The site on acetone carboxylase poses a mixed chemical problem. Aromatic side chains, which are costly to leave in water, sit beside lysine and arginine, which are costly to bury without a partner, and much of the surrounding surface is loop. A binder has to accommodate all of this at once.

The target sequence is: MTAPVCSRAGCRDAATWLVRWRNPRIHSADRRKVWSACDAHVGYLRDYLAARDFPVEVVAYESGVAS

The starting design, a helical minibinder of 80 residues, is: SNLSARQVARLVRRVARATRRVIRRYPGDIDRIYEEADRAGDRLMRRFARRHGASAGEIRFLDIVVDDVIVRNVRAYLRQ

Computed backbone of the complex, before any changes:
């Protein structure tokens, strides 16, 4: 399984970060959705979610973990 | 591959129907309705994304769309 690709539209770079977030209107405190991000776009994706007042955290992508 | 507007509209309709089904199952339990609709919508979106080869960027877009569809349907129920 290859590393996930950055979630910015049109980006093909490998992700080095995970952007973990939830929409508090609909998601319980335990629920997180995850977007993958490269170094160039992690800030953009985090800011997009933060502007909507969604809880968001950025964590390093850890390759090799199976679901 | 690129998702078409018609394909996305079909996903929207499926998520809306699933949300309404959850509402009927848990009448008045709004927290449970959101939790179960989110689970159902996520399953529908991920199956759809696999079927159509959606990119990571398209999946990001669909995450937002699915949440909006769920909120719209629960809000419509609450106004009744």
């Amino acid at each position: 399984m290859t590393a996930p690709v950055c979630s910015r539209a049109g980006c093909r770079d490998a992700a080095t970060w995970l952007v973990r977030w939830r929409n508090p209107r609909i998601h319980s405190a335990d629920r997180r959705k995850v977007w993958s991000a490269c170094d160039a776009h992690v800030g953009y994706l985090r800011d997009y979610l933060a502007a909507r007042d969604f809880p968001v955290e950025v964590v390093a992508y850890e390759s090799g973990v199976a679901s | 591959s690129n998702l078409s507007a018609r394909q996305v509209a079909r996903l929207v309709r499926r998520v809306a129907r699933a949300t309404r089904r959850v509402i009927r199952r848990y009448p008045g339990d709004i927290d449970r309705i959101y939790e179960e609709a989110d689970r159902a919508g996520d399953r529908l979106m991920r199956r759809f994304a696999r079927r159509h080869g959606a990119s990571a960027g398209e999946i990001r877009f669909l995450d937002i769309v699915v949440d909006d569809v769920i909120v719209r349907n629960v809000r419509a129920y609450l106004r009744q």

It meets the target with its second and third helices. All structures and binding changes here come from a computational model judging predicted interfaces, and none is measured. Each round makes a substitution in the reference, the best design so far, and compares the two.

## Round 1: Y34W

Y34W enlarges a helix 2 tyrosine that rests against Ile26, in a target loop. The variant is predicted to bind the target less well. Tryptophan still lies on Ile26 but finds no new partner, and binder Asp63 no longer packs against target Lys33. The larger ring may disturb the fit without adding anything.

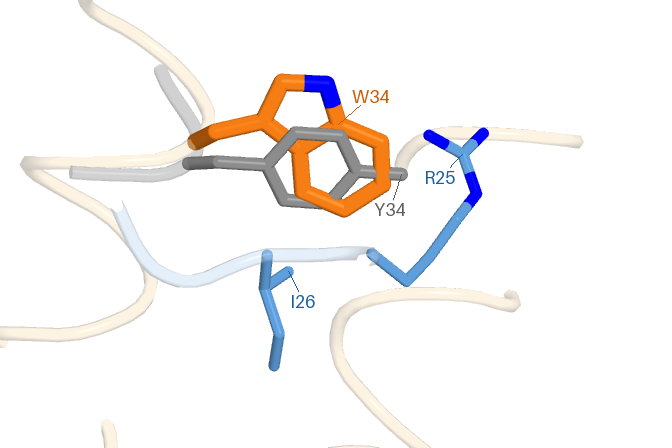
Y34W beside target Arg25 and Ile26, with the old side chain in gray, the new one in orange and target residues in blue. The close-ups each come from a single predicted structure, whose polar contacts are dashed; the description keeps to bonds found in a majority of the models.

## Round 2: Y34L

Y34L puts a smaller, aliphatic side chain in place of the same tyrosine on target Ile26. The calculations indicate that it is roughly neutral toward complex formation, so tyrosine stays. Leucine only grazes target Arg25 and Ile26, while binder Asp67 gains a hydrogen bond to target Asn23. An aromatic ring seems dispensable here.

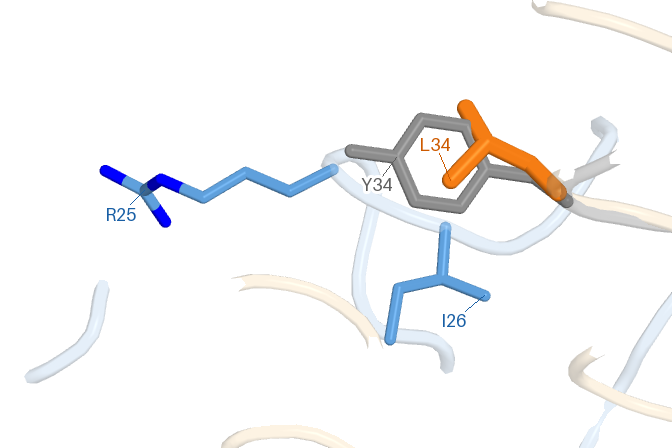
Y34L with target Arg25 and Ile26.

## Round 3: A56G

A56G removes a methyl group early in helix 3 that brushes target Val5, Cys6, Ser7 and Ser36. Introducing it lowers the predicted affinity, and the model no longer places the binder with confidence. Glycine may loosen the helix as well as giving up those light contacts, though this remains a guess.

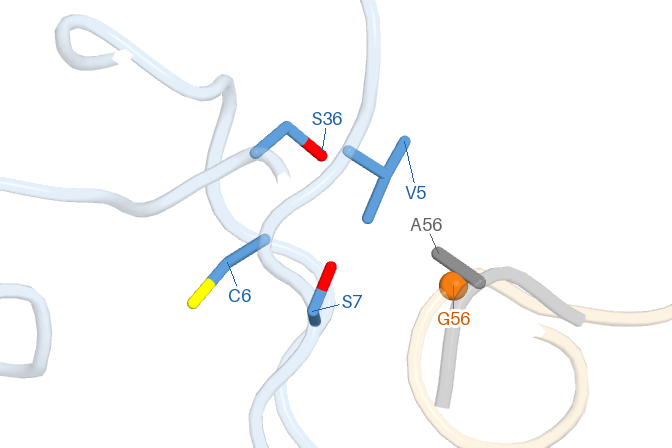
A56G with target Val5, Cys6, Ser7 and Ser36.

## Round 4: E35F

E35F replaces a helix 2 glutamate at the very edge of target Ile26 with an aromatic ring. Per the model, it probably lowers affinity. Phenylalanine makes no lasting contact with the target, so the likely cost is an exposed hydrophobic group where a well-solvated acid used to be.

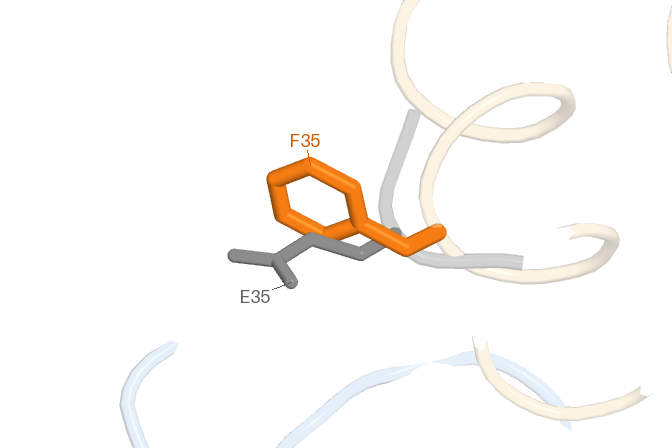
E35F, with no target residue close enough to be drawn.

## Round 5: F48A

F48A trims a helix 2 phenylalanine that has no regular partner on the target. The change is expected to leave the binder about as potent as the reference, and it is not kept. Alanine makes no consistent contact either, as suits a position outside the interface.

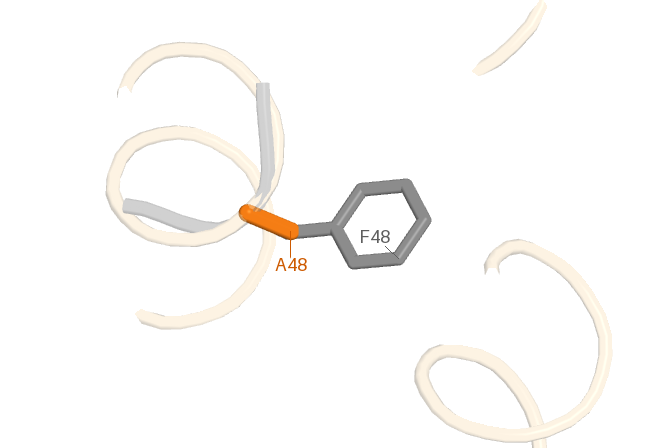
F48A, with no target residue near enough to be shown.

## Round 6: R60I

R60I replaces a helix 3 arginine that hydrogen bonds to the backbone of target Ser7 and lies against Ser7, Trp35 and Leu45. Predicted affinity worsens sharply, and no reliable pose emerges. Isoleucine cannot make that hydrogen bond, and its branching close to the backbone may fit poorly, but without a pose the cause is uncertain.

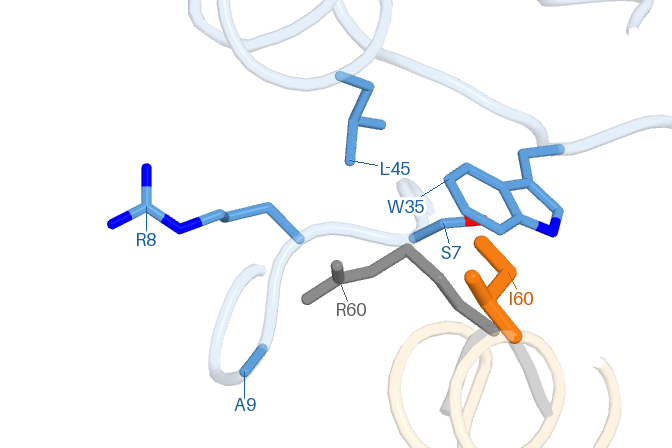
R60I laid onto the earlier design's pose, with target Ser7, Arg8, Ala9, Trp35 and Leu45.

## Round 7: D63Q

D63Q neutralizes and lengthens a helix 3 aspartate that packs against target Trp21 and Lys33, forms a salt bridge with Lys33 and hydrogen bonds to Trp35. The variant probably binds less well, according to the model. Glutamine keeps only the bond to Trp35, and Lys33 pairs with binder Asp38 instead. A short acid appears to serve these neighbors in a way the longer amide cannot.

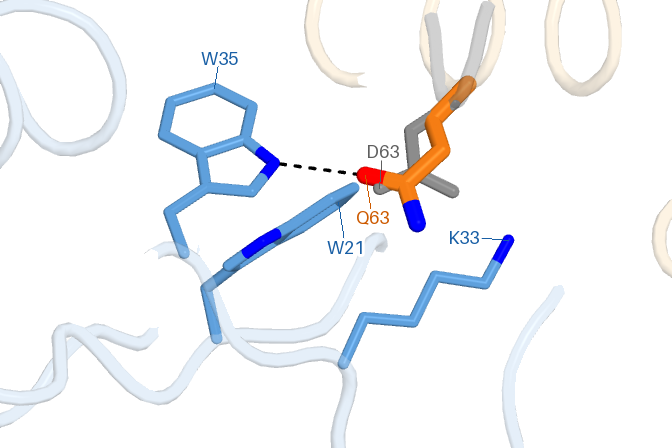
D63Q with target Trp21, Lys33 and Trp35.

## Round 8: D63Y

D63Y puts an aromatic ring in place of the same aspartate, among target Trp21, Lys33 and Trp35. The calculations indicate that it strongly disfavors complex formation, and the binder's placement becomes uncertain. Tyrosine lacks the charge, as glutamine does, and its bulk probably crowds the site too.

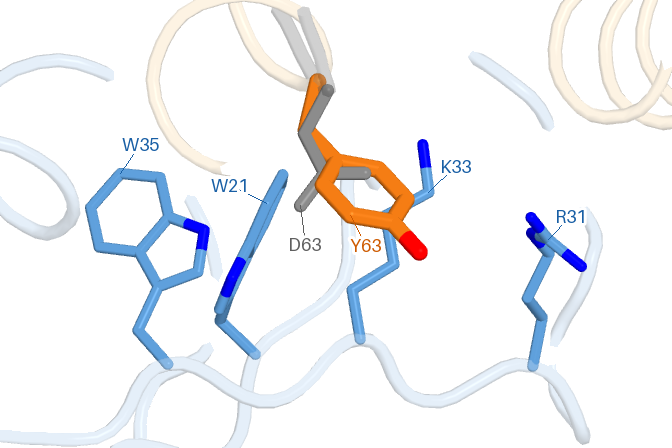
D63Y with target Trp21, Arg31, Lys33 and Trp35.

## Round 9: D67N

D67N removes the charge from a helix 3 aspartate that touches target Ile26 and also forms a salt bridge with Lys33. Introducing it lowers the computed affinity and leaves no trustworthy pose. Since asparagine has nearly the same shape, the lost charge is the natural suspect in this version of the binder.

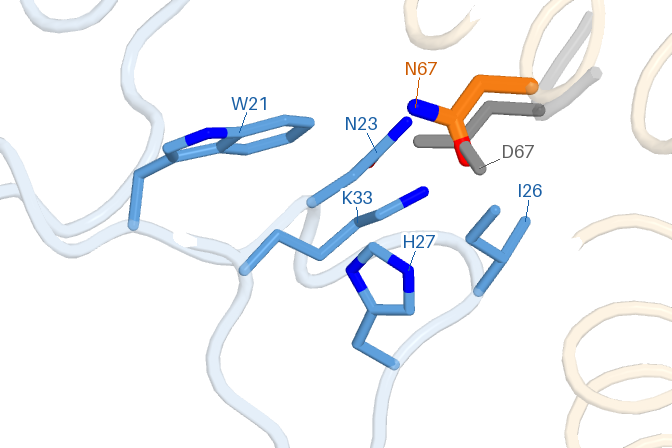
D67N with target Trp21, Asn23, Ile26, His27 and Lys33.

## Round 10: D31R

D31R reverses the charge of a helix 2 aspartate that has no stable contact with the target. Per the model, it probably boosts affinity, and the variant becomes the reference. The new arginine hydrogen bonds to the backbone of target Ile26. Its length and hydrogen bond donors plausibly let it reach a loop carbonyl that aspartate cannot use.

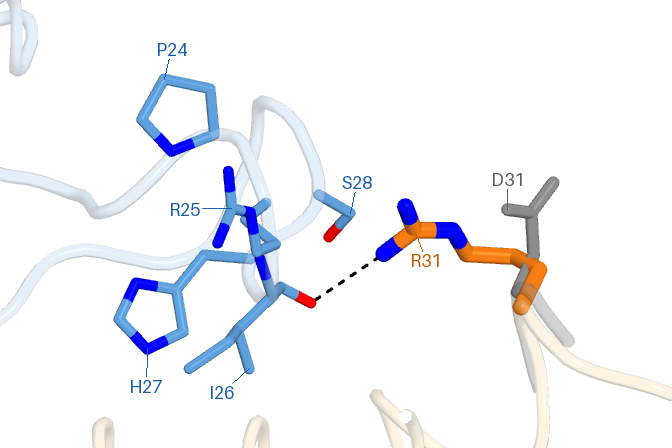
D31R with target Pro24, Arg25, Ile26, His27 and Ser28.

## Round 11: D38S

D38S shortens a helix 2 aspartate that packs against target Ile26 and His27, hydrogen bonds to His27 and forms a salt bridge with the target's Arg31. The change is expected to make the binder less potent than the reference. Serine hydrogen bonds to both His27 and Arg31 on the target, but loses the packing and the charge pairing. Neutral hydrogen bonds seem an incomplete replacement on this basic patch.

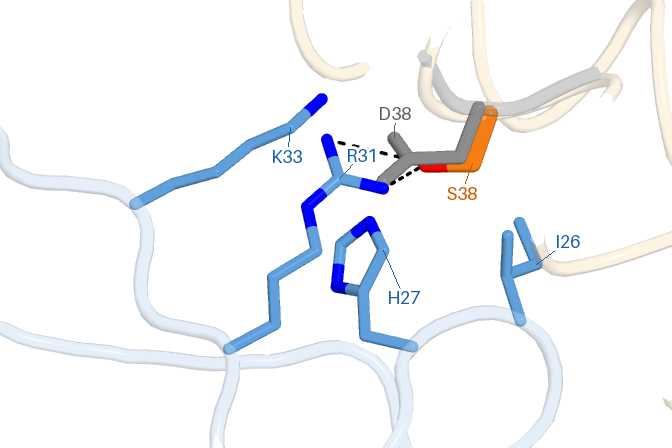
D38S with target Ile26, His27, Arg31 and Lys33.

## Round 12: R60P

R60P places proline in helix 3, removing the arginine that bonds to the target's Ser7 backbone and touches Ser7, Trp35 and Leu45. Predicted affinity improves, and this variant is now the reference. Proline packs against Ser7 and Trp35, and binder Ala56 settles onto target Val5. Target Lys33 gains a salt bridge with binder Asp38 while losing its packing against Asp63.

The arginine's hydrogen bond is evidently dispensable, so its loss alone cannot explain the isoleucine result. Proline often disrupts helices, but this near the start of one, its compact ring may allow a close fit that neither larger side chain does.

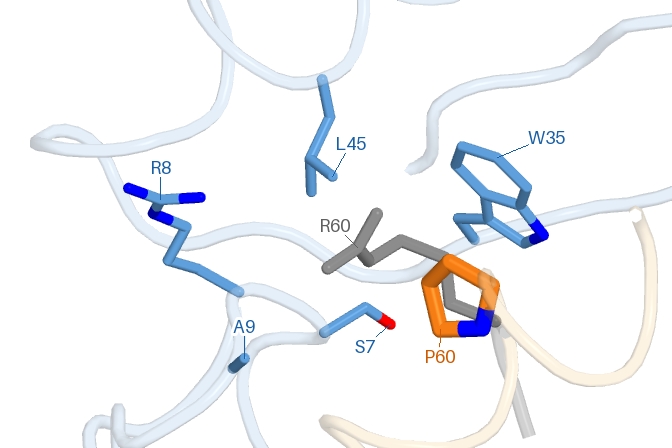
R60P with target Ser7, Arg8, Ala9, Trp35 and Leu45.

## Round 13: D67N

D67N is tried again, now with Arg31 and Pro60 in the binder, where Asp67 still touches target Ile26 and pairs with Lys33. The variant is predicted to bind about as well as the reference, and aspartate stays. Asparagine keeps the Ile26 contact, while Lys33 trades binder Asp38 for Asp42. With other acids available and the interface perhaps better seated, this charge seems to matter less than in round 9.

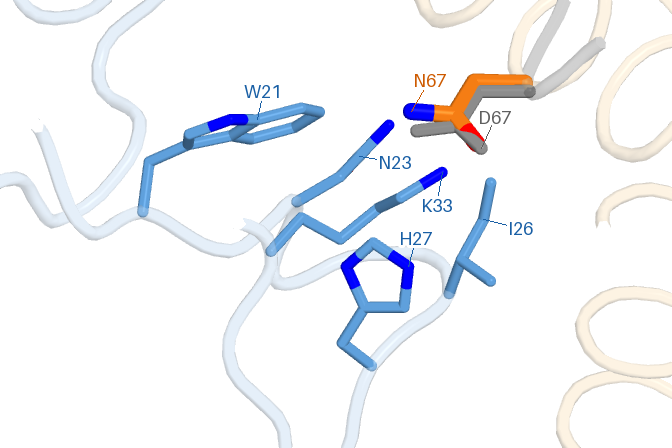
D67N in the updated reference, with target Trp21, Asn23, Ile26, His27 and Lys33.

## Round 14: I64M

I64M exchanges a branched helix 3 side chain, which lies on target Trp35 and Tyr48, for a longer, flexible one. The calculations indicate that it favors complex formation, and it is carried forward. Methionine keeps both contacts and also reaches target Trp21 and Phe54. Its pliable chain and polarizable sulfur probably suit this aromatic cluster. Meanwhile, target Lys33 gains a salt bridge with binder Asp42 and loses those with Asp38 and Asp67.

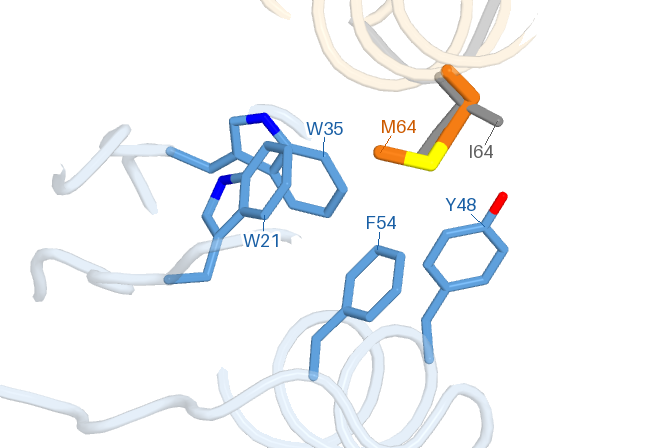
I64M with target Trp21, Trp35, Tyr48 and Phe54.

## Round 15: I59V

I59V shortens a helix 3 isoleucine that makes no persistent contact with the target. Introducing it leaves the modelled affinity about the same, so the reference is unchanged. Valine just skims target Trp35, apparently too lightly to matter.

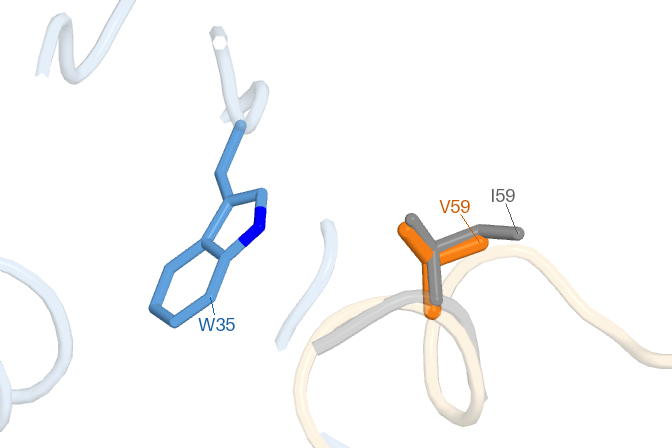
I59V with target Trp35.

## Round 16: P60R

P60R restores the original arginine in place of the proline lying against target Ser7 and Trp35. Per the model, it probably lowers affinity by a large margin, and proline stays. Arginine regains the Ser7 backbone hydrogen bond and its packing on Ser7, Trp35 and Leu45, but sits close to the like charge of target Arg8. Binder Ala56 leaves Val5, Asp67 loses a hydrogen bond to Asn23, and target Lys33 switches from Asp42 to Asp67. Repulsion and a shifted fit plausibly outweigh the recovered contacts.

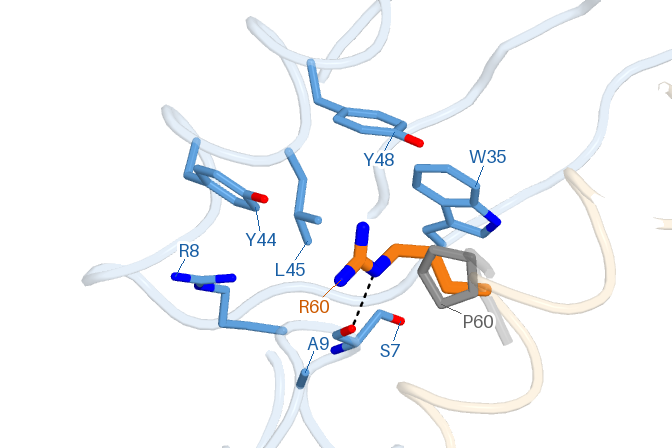
P60R with target Ser7, Arg8, Ala9, Trp35, Tyr44, Leu45 and Tyr48.

## What the target wants

The best design carries D31R, R60P and I64M. It has a confidently modelled interface and is predicted to bind far better than the start.

Its sequence is: SNLSARQVARLVRRVARATRRVIRRYPGDIRRIYEEADRAGDRLMRRFARRHGASAGEIPFLDMVVDDVIVRNVRAYLRQ

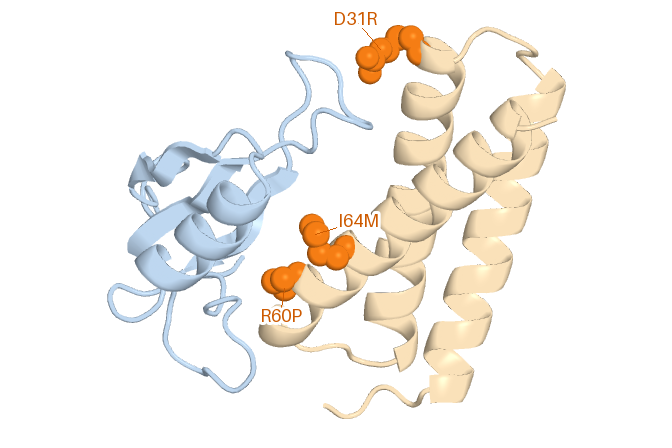
The final complex, with the target in pale blue, the binder in pale orange and the side chains that differ from the start as orange spheres.

On helix 3, the predictions favor methionine at 64 for the target's aromatic cluster, proline at 60 against Ser7 and Trp35, and alanine at 56 beside Val5. They favor short acids facing the basic residues, particularly binder Asp63 at target Lys33 and Trp35, and binder Asp38 at target His27 and Arg31. Binder Asp42 also pairs with Lys33, though it is never varied, and the charge at 67 matters in one background but not another.

Along the target's Ile26 loop, the predictions accept tyrosine or leucine at binder position 34. They prefer arginine to aspartate at 31, although its backbone hydrogen bond is not among the final model's steady contacts. Binder Val71 also rests on this loop, and binder Arg75 remains near the like charge of target Arg25; neither is tested.

The predictions argue against tryptophan at 34, phenylalanine at 35, glycine at 56, isoleucine or arginine at 60, and neutral replacements at 38 or 63, above all a bulky one at 63.